User: The target is a putative gamma-glutamylcyclotransferase from Nitrospira sp.

Target sequence: MADWLFTYGTLQFPEVLQAVSGLISSGREAKAYGYSQYQMVDKLYPGMIADSEGITAGQVYAGVDHVAWGLLDRFEDPIYQRQEVEVHLSDGPSVIAHAYVVPVRYAHLLSGEPWISSWFAAHYLEDYVSRCRWFYHMITLT

Starting minibinder: QIFSDADLKNPDMREVIELFAEFPKNFDEPGKKLKEIKALIEKKGLDLKKVMKKLEKQFKKEMFNR

Computed backbone of the complex, before any changes:
């Protein structure tokens, strides 16, 4: 019943999450064990991929409804697979959340370098939010 | 291929593509600019849903890539 979203990239920023999905929700800090995240080659955003020794930090959001899932699915890169991932809240239990994961067959699309959220925020966030709002308006015109 | 060869040979479709290309990804008023594009598509008698879907794919390709 509770549809949880785990984000580890640009959706962690409230402005991006709201622009893409309309959600206004406080995230809770969480970690996905068994996953590593990297900058995607030639993209502004990261991907998370299965890696038995990896740990990916991010945010988890409760109460994502069908409309928000539809918007998120349309926004996200089609190479991602949305799948269930066990995540561990920093101040609580584990939960099962949905996350956008790079399938292992697409590992070559990852740069091997970590995606640095503070660098993204300092250099790209404002422009990225503007682009997300453009995208939202484009998809709602039809 | 987002735009077909027939699209690229169609002068009405090319006008829409060119107008869309004039609006850089950092538009301050996306609602206003997108209404202008919608109006052009409708004026040309093109299928709004099909054309907007192609423009969406083009935008994602250019917007989120470096």

Reply: All structures and binding effects here are predictions and could be mistaken.

User: What happens with the binder swaps E56D and F59W, both in helix 4?

Reply: The pair is expected to reduce affinity sharply, so the start remains the running best. E56 forms a salt bridge with the target's R74, while F59 lies against its R131, W134, F135 and M138. The variant has no reliable pose. Aspartate may be too short or tryptophan too bulky.

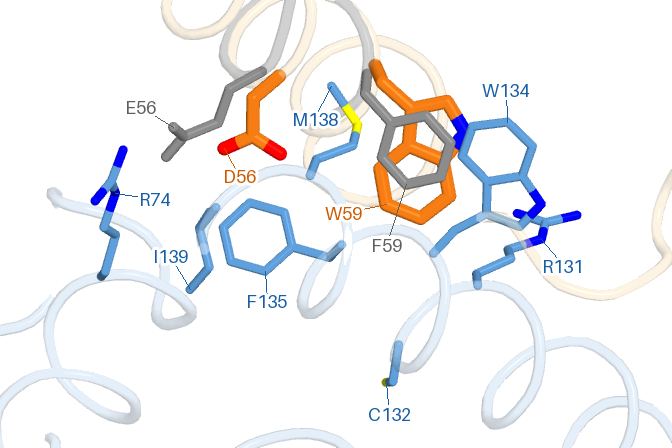
F59W and E56D laid onto the earlier pose near target R74, W134 and F135, with old side chains gray, new ones orange and target residues blue. Here and below, any dashes link polar atoms that lie close in one sampled model; the description keeps to bonds found in a majority of the models.

User: What about F27L, in a binder loop?

Reply: It is predicted to be neutral and is not kept. Like phenylalanine, leucine rests against the target's W134, and it adds a backbone hydrogen bond there. Binder K38 also reaches target L141, but these gains bring no clear advantage.

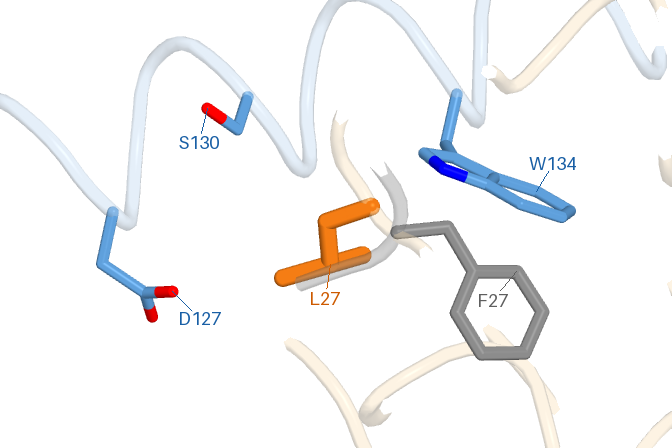
F27L with target D127, S130 and W134.

User: And F20Y, in helix 2?

Reply: The modelled interface is about as good as before, and the running best stands. F20 touches the target's M138, whereas the more polar tyrosine has no steady contact. That contact seems dispensable here.

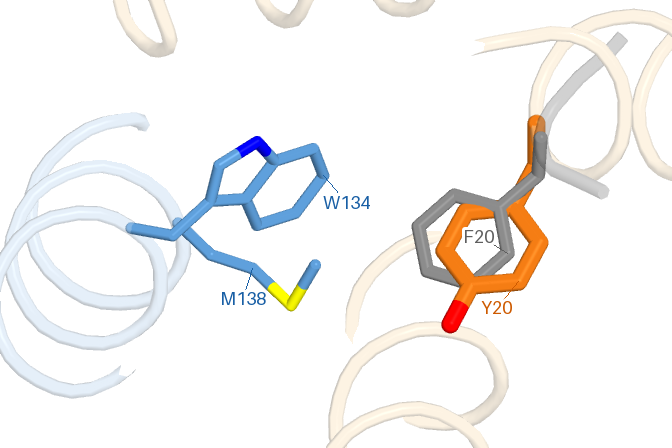
F20Y with target W134 and M138.

User: How do D12N in helix 2 and G31I in helix 3 fare?

Reply: Together they are expected to enhance affinity, and this design becomes the running best. Position 12 has no stable target contact either way. G31 only grazes the target's H137, while isoleucine packs against H137 and L141. The added nonpolar surface is a plausible cause, though neither swap is seen alone.

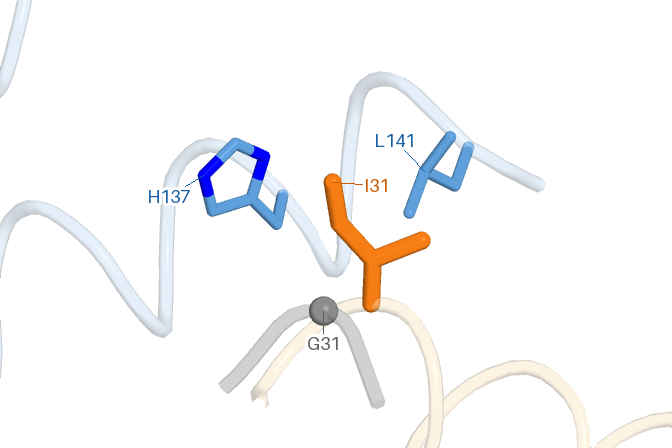
G31I with target H137 and L141.

User: What do F59V and M63E do in helix 4?

Reply: The modelled interface deteriorates severely, and both are dropped. F59 spans the target's R131, W134, F135 and M138, and M63 leans on R131. No dependable pose remains. Valine probably covers too little of that patch, and any attraction between glutamate and R131 does not rescue the pair.

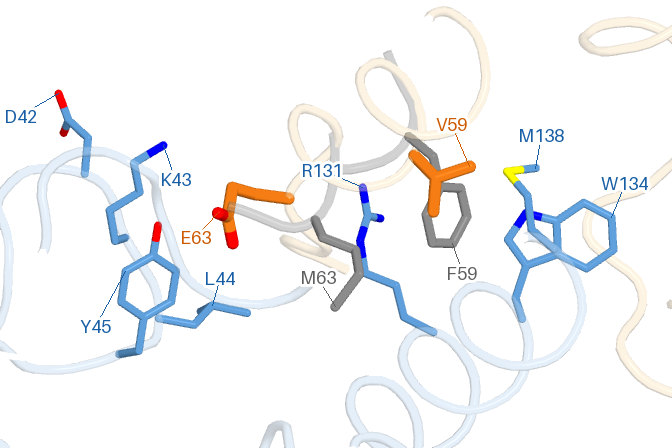
F59V and M63E with target R131, W134 and M138.

User: What about M52Q with F64D, in the same helix?

Reply: This design is predicted to be strongly deleterious and is set aside. M52 touches the target's T142 and F64 its F75, but the variant cannot be placed with confidence. Both swaps replace hydrophobic side chains with polar ones, and burying a charge beside F75 could be especially costly.

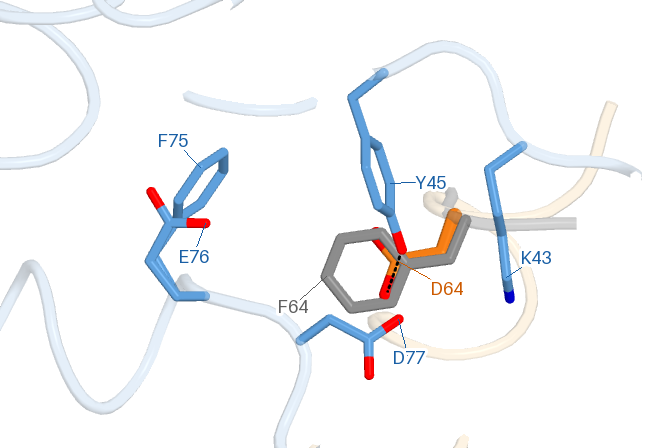
F64D with target Y45, F75, E76 and D77.

User: And the loop swap N26D with E56P?

Reply: They are expected to reduce affinity greatly, so neither stays. N26 only brushes the target's W134, whereas E56 pairs with its R74 and contacts F135, M138 and I139. The new pose is uncertain. Proline cannot make the salt bridge and may disrupt helix 4.

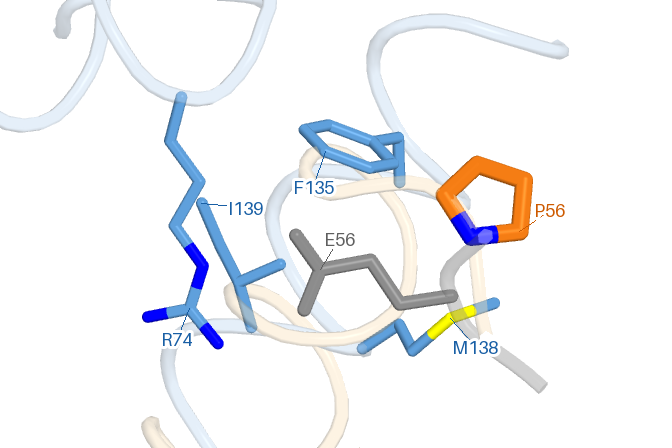
E56P laid onto the earlier pose beside target R74, F135, M138 and I139.

User: What if the binder takes F59I and F64L?

Reply: The modelled interface deteriorates badly, leaving the running best unchanged. F59 sits on the target patch around W134 and F135, and F64 on target F75. With both rings gone, no convincing pose emerges, which suggests that hydrophobicity alone is insufficient and shape matters.

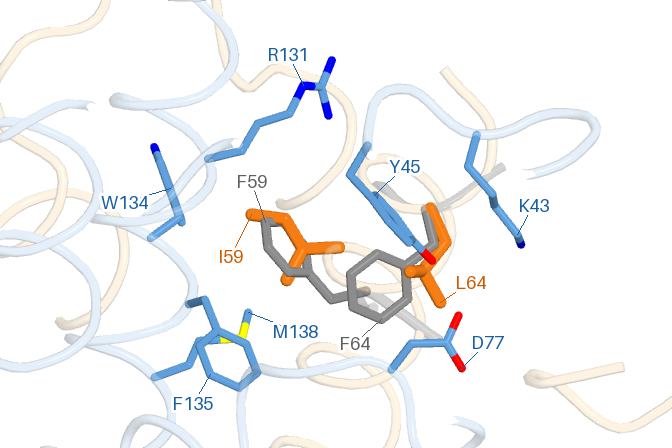
F64L and F59I with target Y45, W134, F135 and M138.

User: What does L55V do in helix 4?

Reply: It is predicted to be deleterious and is discarded. Both side chains only skim the target's M138, but binder F20 loses M138 and binder R66 loses target L44. Valine suits helices less well than leucine, so the effect may come indirectly through the binder's fold.

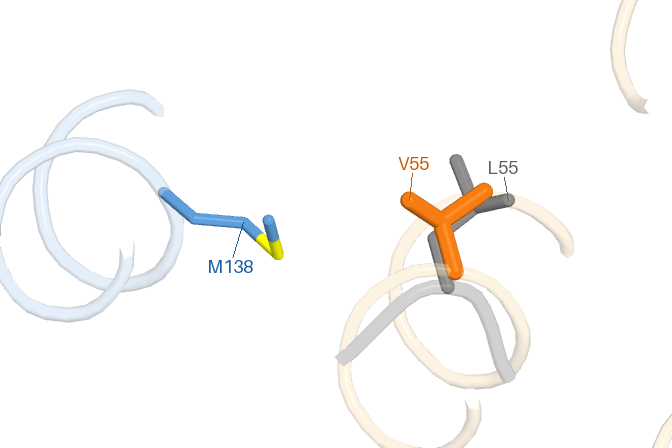
L55V with target M138.

User: How about F23L in helix 2 with E56Y?

Reply: The pair is expected to reduce affinity and is not adopted. Tyrosine keeps contact with the target's F135, M138 and I139 but gives up the R74 salt bridge, a plausible cost. L23 largely withdraws from target W134. Binder F27 also leaves W134 as binder K25 moves onto it, so the cause is unclear.

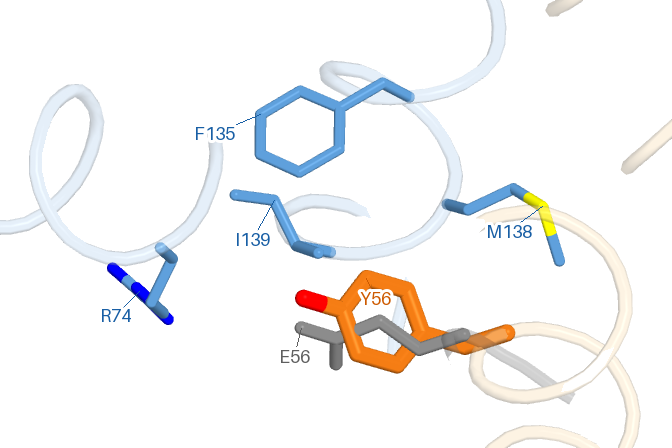
E56Y with target R74, F135, M138 and I139.

User: And F59L with F64L?

Reply: This design is predicted to be highly deleterious, and the running best holds. The rings that meet the target's F75 and its W134 patch are again removed, and no trustworthy pose results. Leucine at 59 fares like isoleucine, though the shared F64L could contribute to both outcomes.

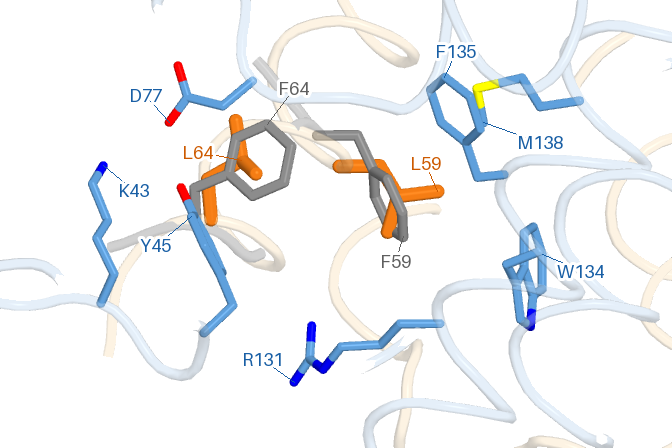
F64L and F59L with target Y45, W134, F135 and M138.

User: What about F23L with F59M?

Reply: The modelled interface deteriorates, so these are left out. L23 still touches the target's W134. M59 keeps the target's W134, F135 and M138 but loses R131, while binder K25 comes near that like-charged arginine. Flexible methionine may replace the ring only partly, although F23L could share the blame.

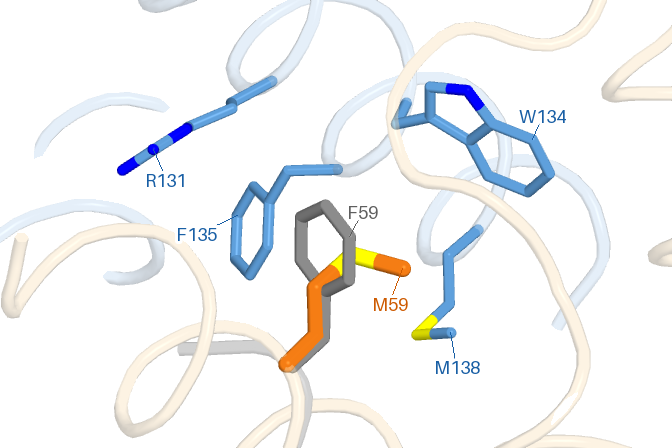
F59M with target R131, W134, F135 and M138.

User: What does F27L do now that the binder carries D12N and G31I?

Reply: Here it is predicted to be beneficial and joins the running best. Leucine preserves phenylalanine's packing on the target's S130, R131 and W134 and adds a backbone hydrogen bond to W134. That bond also appears in the earlier, neutral design, so it cannot alone explain the gain. The surrounding sequence seems to matter.

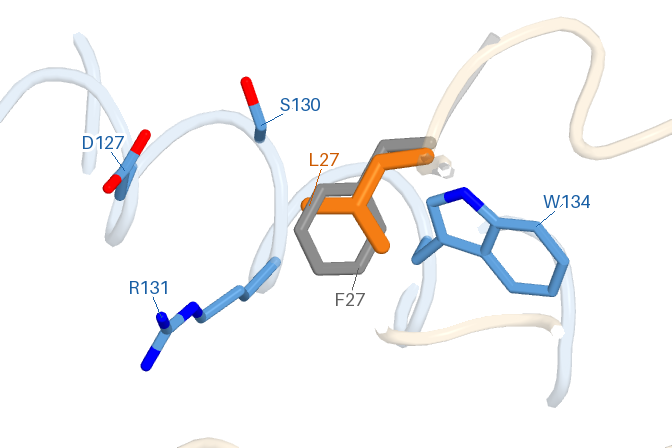
F27L with target S130, R131 and W134.

User: What about M63L with R66Q, at the binder's C-terminal end?

Reply: They are expected to reduce affinity and are not retained. L63 gains the target's F75 and Y128 but loses the backbone hydrogen bond to R131. Q66 loses R66's backbone pairing with target D42, and binder F64 loses its own with target L44. The new packing may not repay those lost bonds.

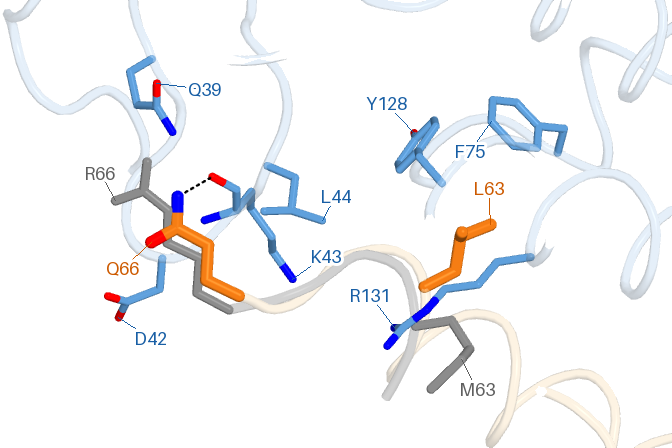
R66Q and M63L with target D42, K43, L44, F75 and R131.

User: How do P24I in helix 2 and F64I fare?

Reply: The modelled interface improves, giving a new running best. Unlike P24, I24 packs against the target's W134, while binder F23 leaves it. I64 retains the target's F75, R131 and C132 but loses Y128 and the L44 backbone bond. Binder N65 gains target K43, Y45 and D77. Either swap could drive the gain, but position 64 evidently need not be aromatic.

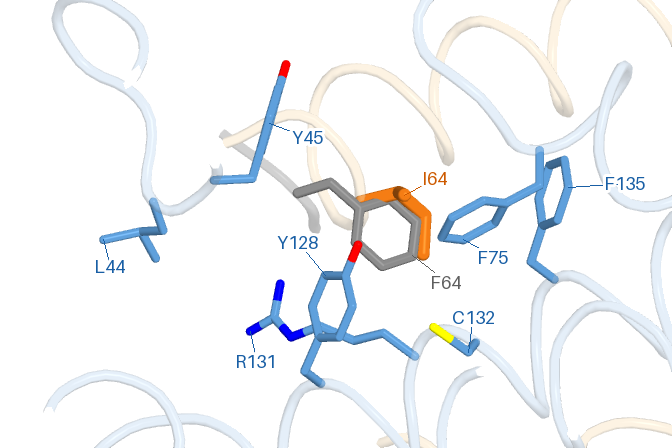
F64I with target F75, Y128, R131 and C132.

User: And I31V with M63F?

Reply: The pair is predicted to be neutral, so the running best stays. Valine still meets the target's H137 and L141, and F63 keeps methionine's packing and backbone bond with target R131. Binder N65 loses target Y45. Both positions seem to tolerate some variation in hydrophobic size.

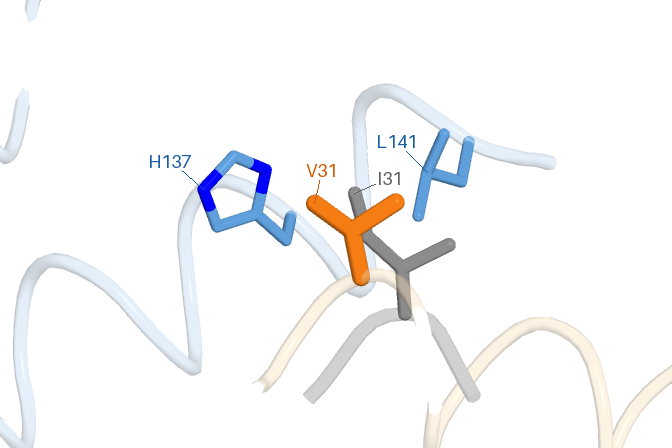
I31V with target H137 and L141.

User: What does E62Y do in helix 4?

Reply: It is expected to leave affinity about the same and is not carried forward. Both side chains hardly reach the target's R131, probably leaving the ring little to contribute. Elsewhere, binder R66 gains target L44 and binder K38 loses its hydrogen bond to target L141.

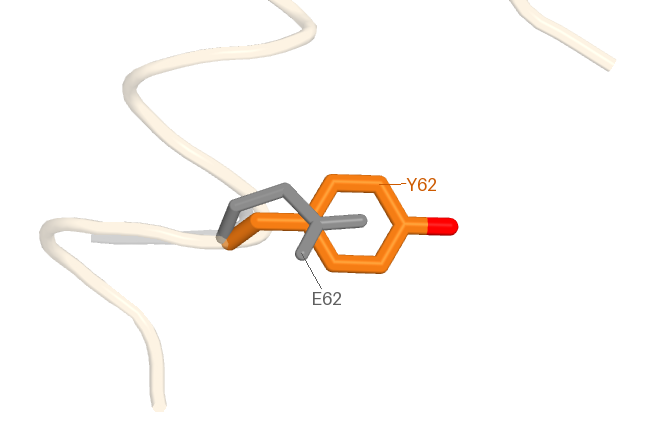
E62Y, with no target residue close enough to be drawn.

User: What about F23Y with N65L, in the binder's tail?

Reply: This design is predicted to be beneficial and becomes the running best. Y23 grazes the target's W134, where F23 has no steady contact. L65 keeps the backbone hydrogen bond to target K43 and the contact with D77, but loses Y45. These small changes do not explain the gain.

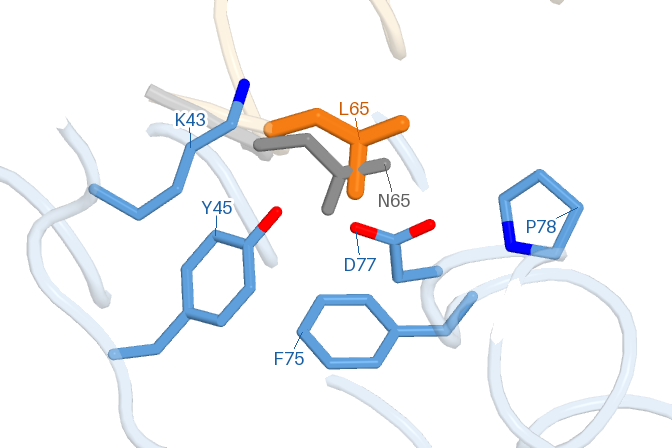
N65L with target K43, Y45 and D77.

User: And E56R with L65F?

Reply: The modelled interface deteriorates, and neither is kept. R56 loses the salt bridge to the target's R74, turning to its M138, I139 and T142. F65 gives up the target's K43 bond and D77 contact, and binder R66 loses its backbone pairing with target L44. Charge reversal and a loosened tail could both contribute.

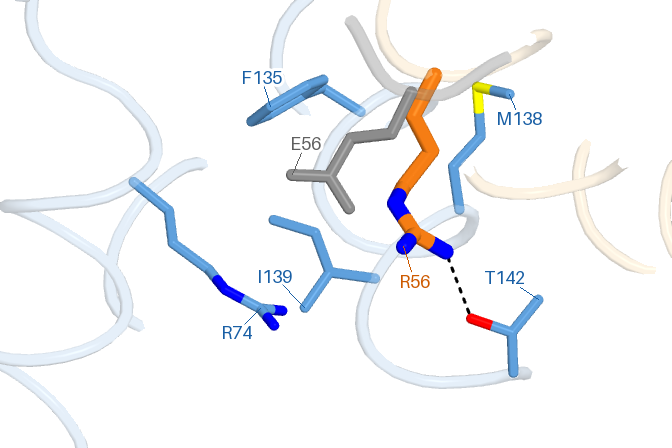
E56R with target R74, M138, I139 and T142.

User: Which design is best overall, and what does this target want?

Reply: The best carries D12N, F23Y, P24I, L27 in place of F27, G31I, F64I and N65L. It has a confidently modelled interface and is expected to bind far better than the start.

Its sequence: QIFSDADLKNPNMREVIELFAEYIKNLDEPIKKLKEIKALIEKKGLDLKKVMKKLEKQFKKEMILR

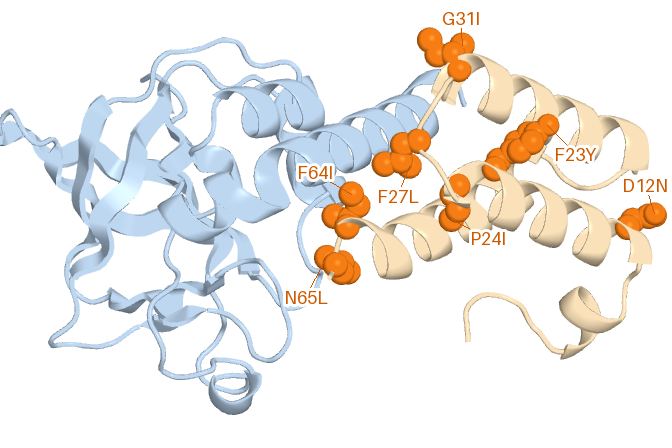
The whole final complex, with the target pale blue, the binder pale orange and side chains that differ from the start as orange spheres.

The predictions favor broad hydrophobic cover of the target helix bearing W134. Binder F59 lies across R131, W134, F135 and M138, while binder I24, L27, P30 and L34 surround W134. A branched hydrophobic side chain at binder position 31 suits the target's H137 and L141. Binder position 63 accepts methionine or phenylalanine against target R131, and 64 accepts phenylalanine or isoleucine against target F75.

They also favor polar anchors beside this patch. Binder E56 pairs with target R74, binder K60 hydrogen-bonds to the target backbone at R74 and E76, and binder L65 and R66 use their backbones to hold target K43 and L44.

The predictions argue against replacing binder F59 or E56, or putting aspartate at 64, although that evidence comes entirely from paired swaps. They also disfavor valine at binder position 55 and changes that cost the tail its backbone hydrogen bonds without compensating contacts.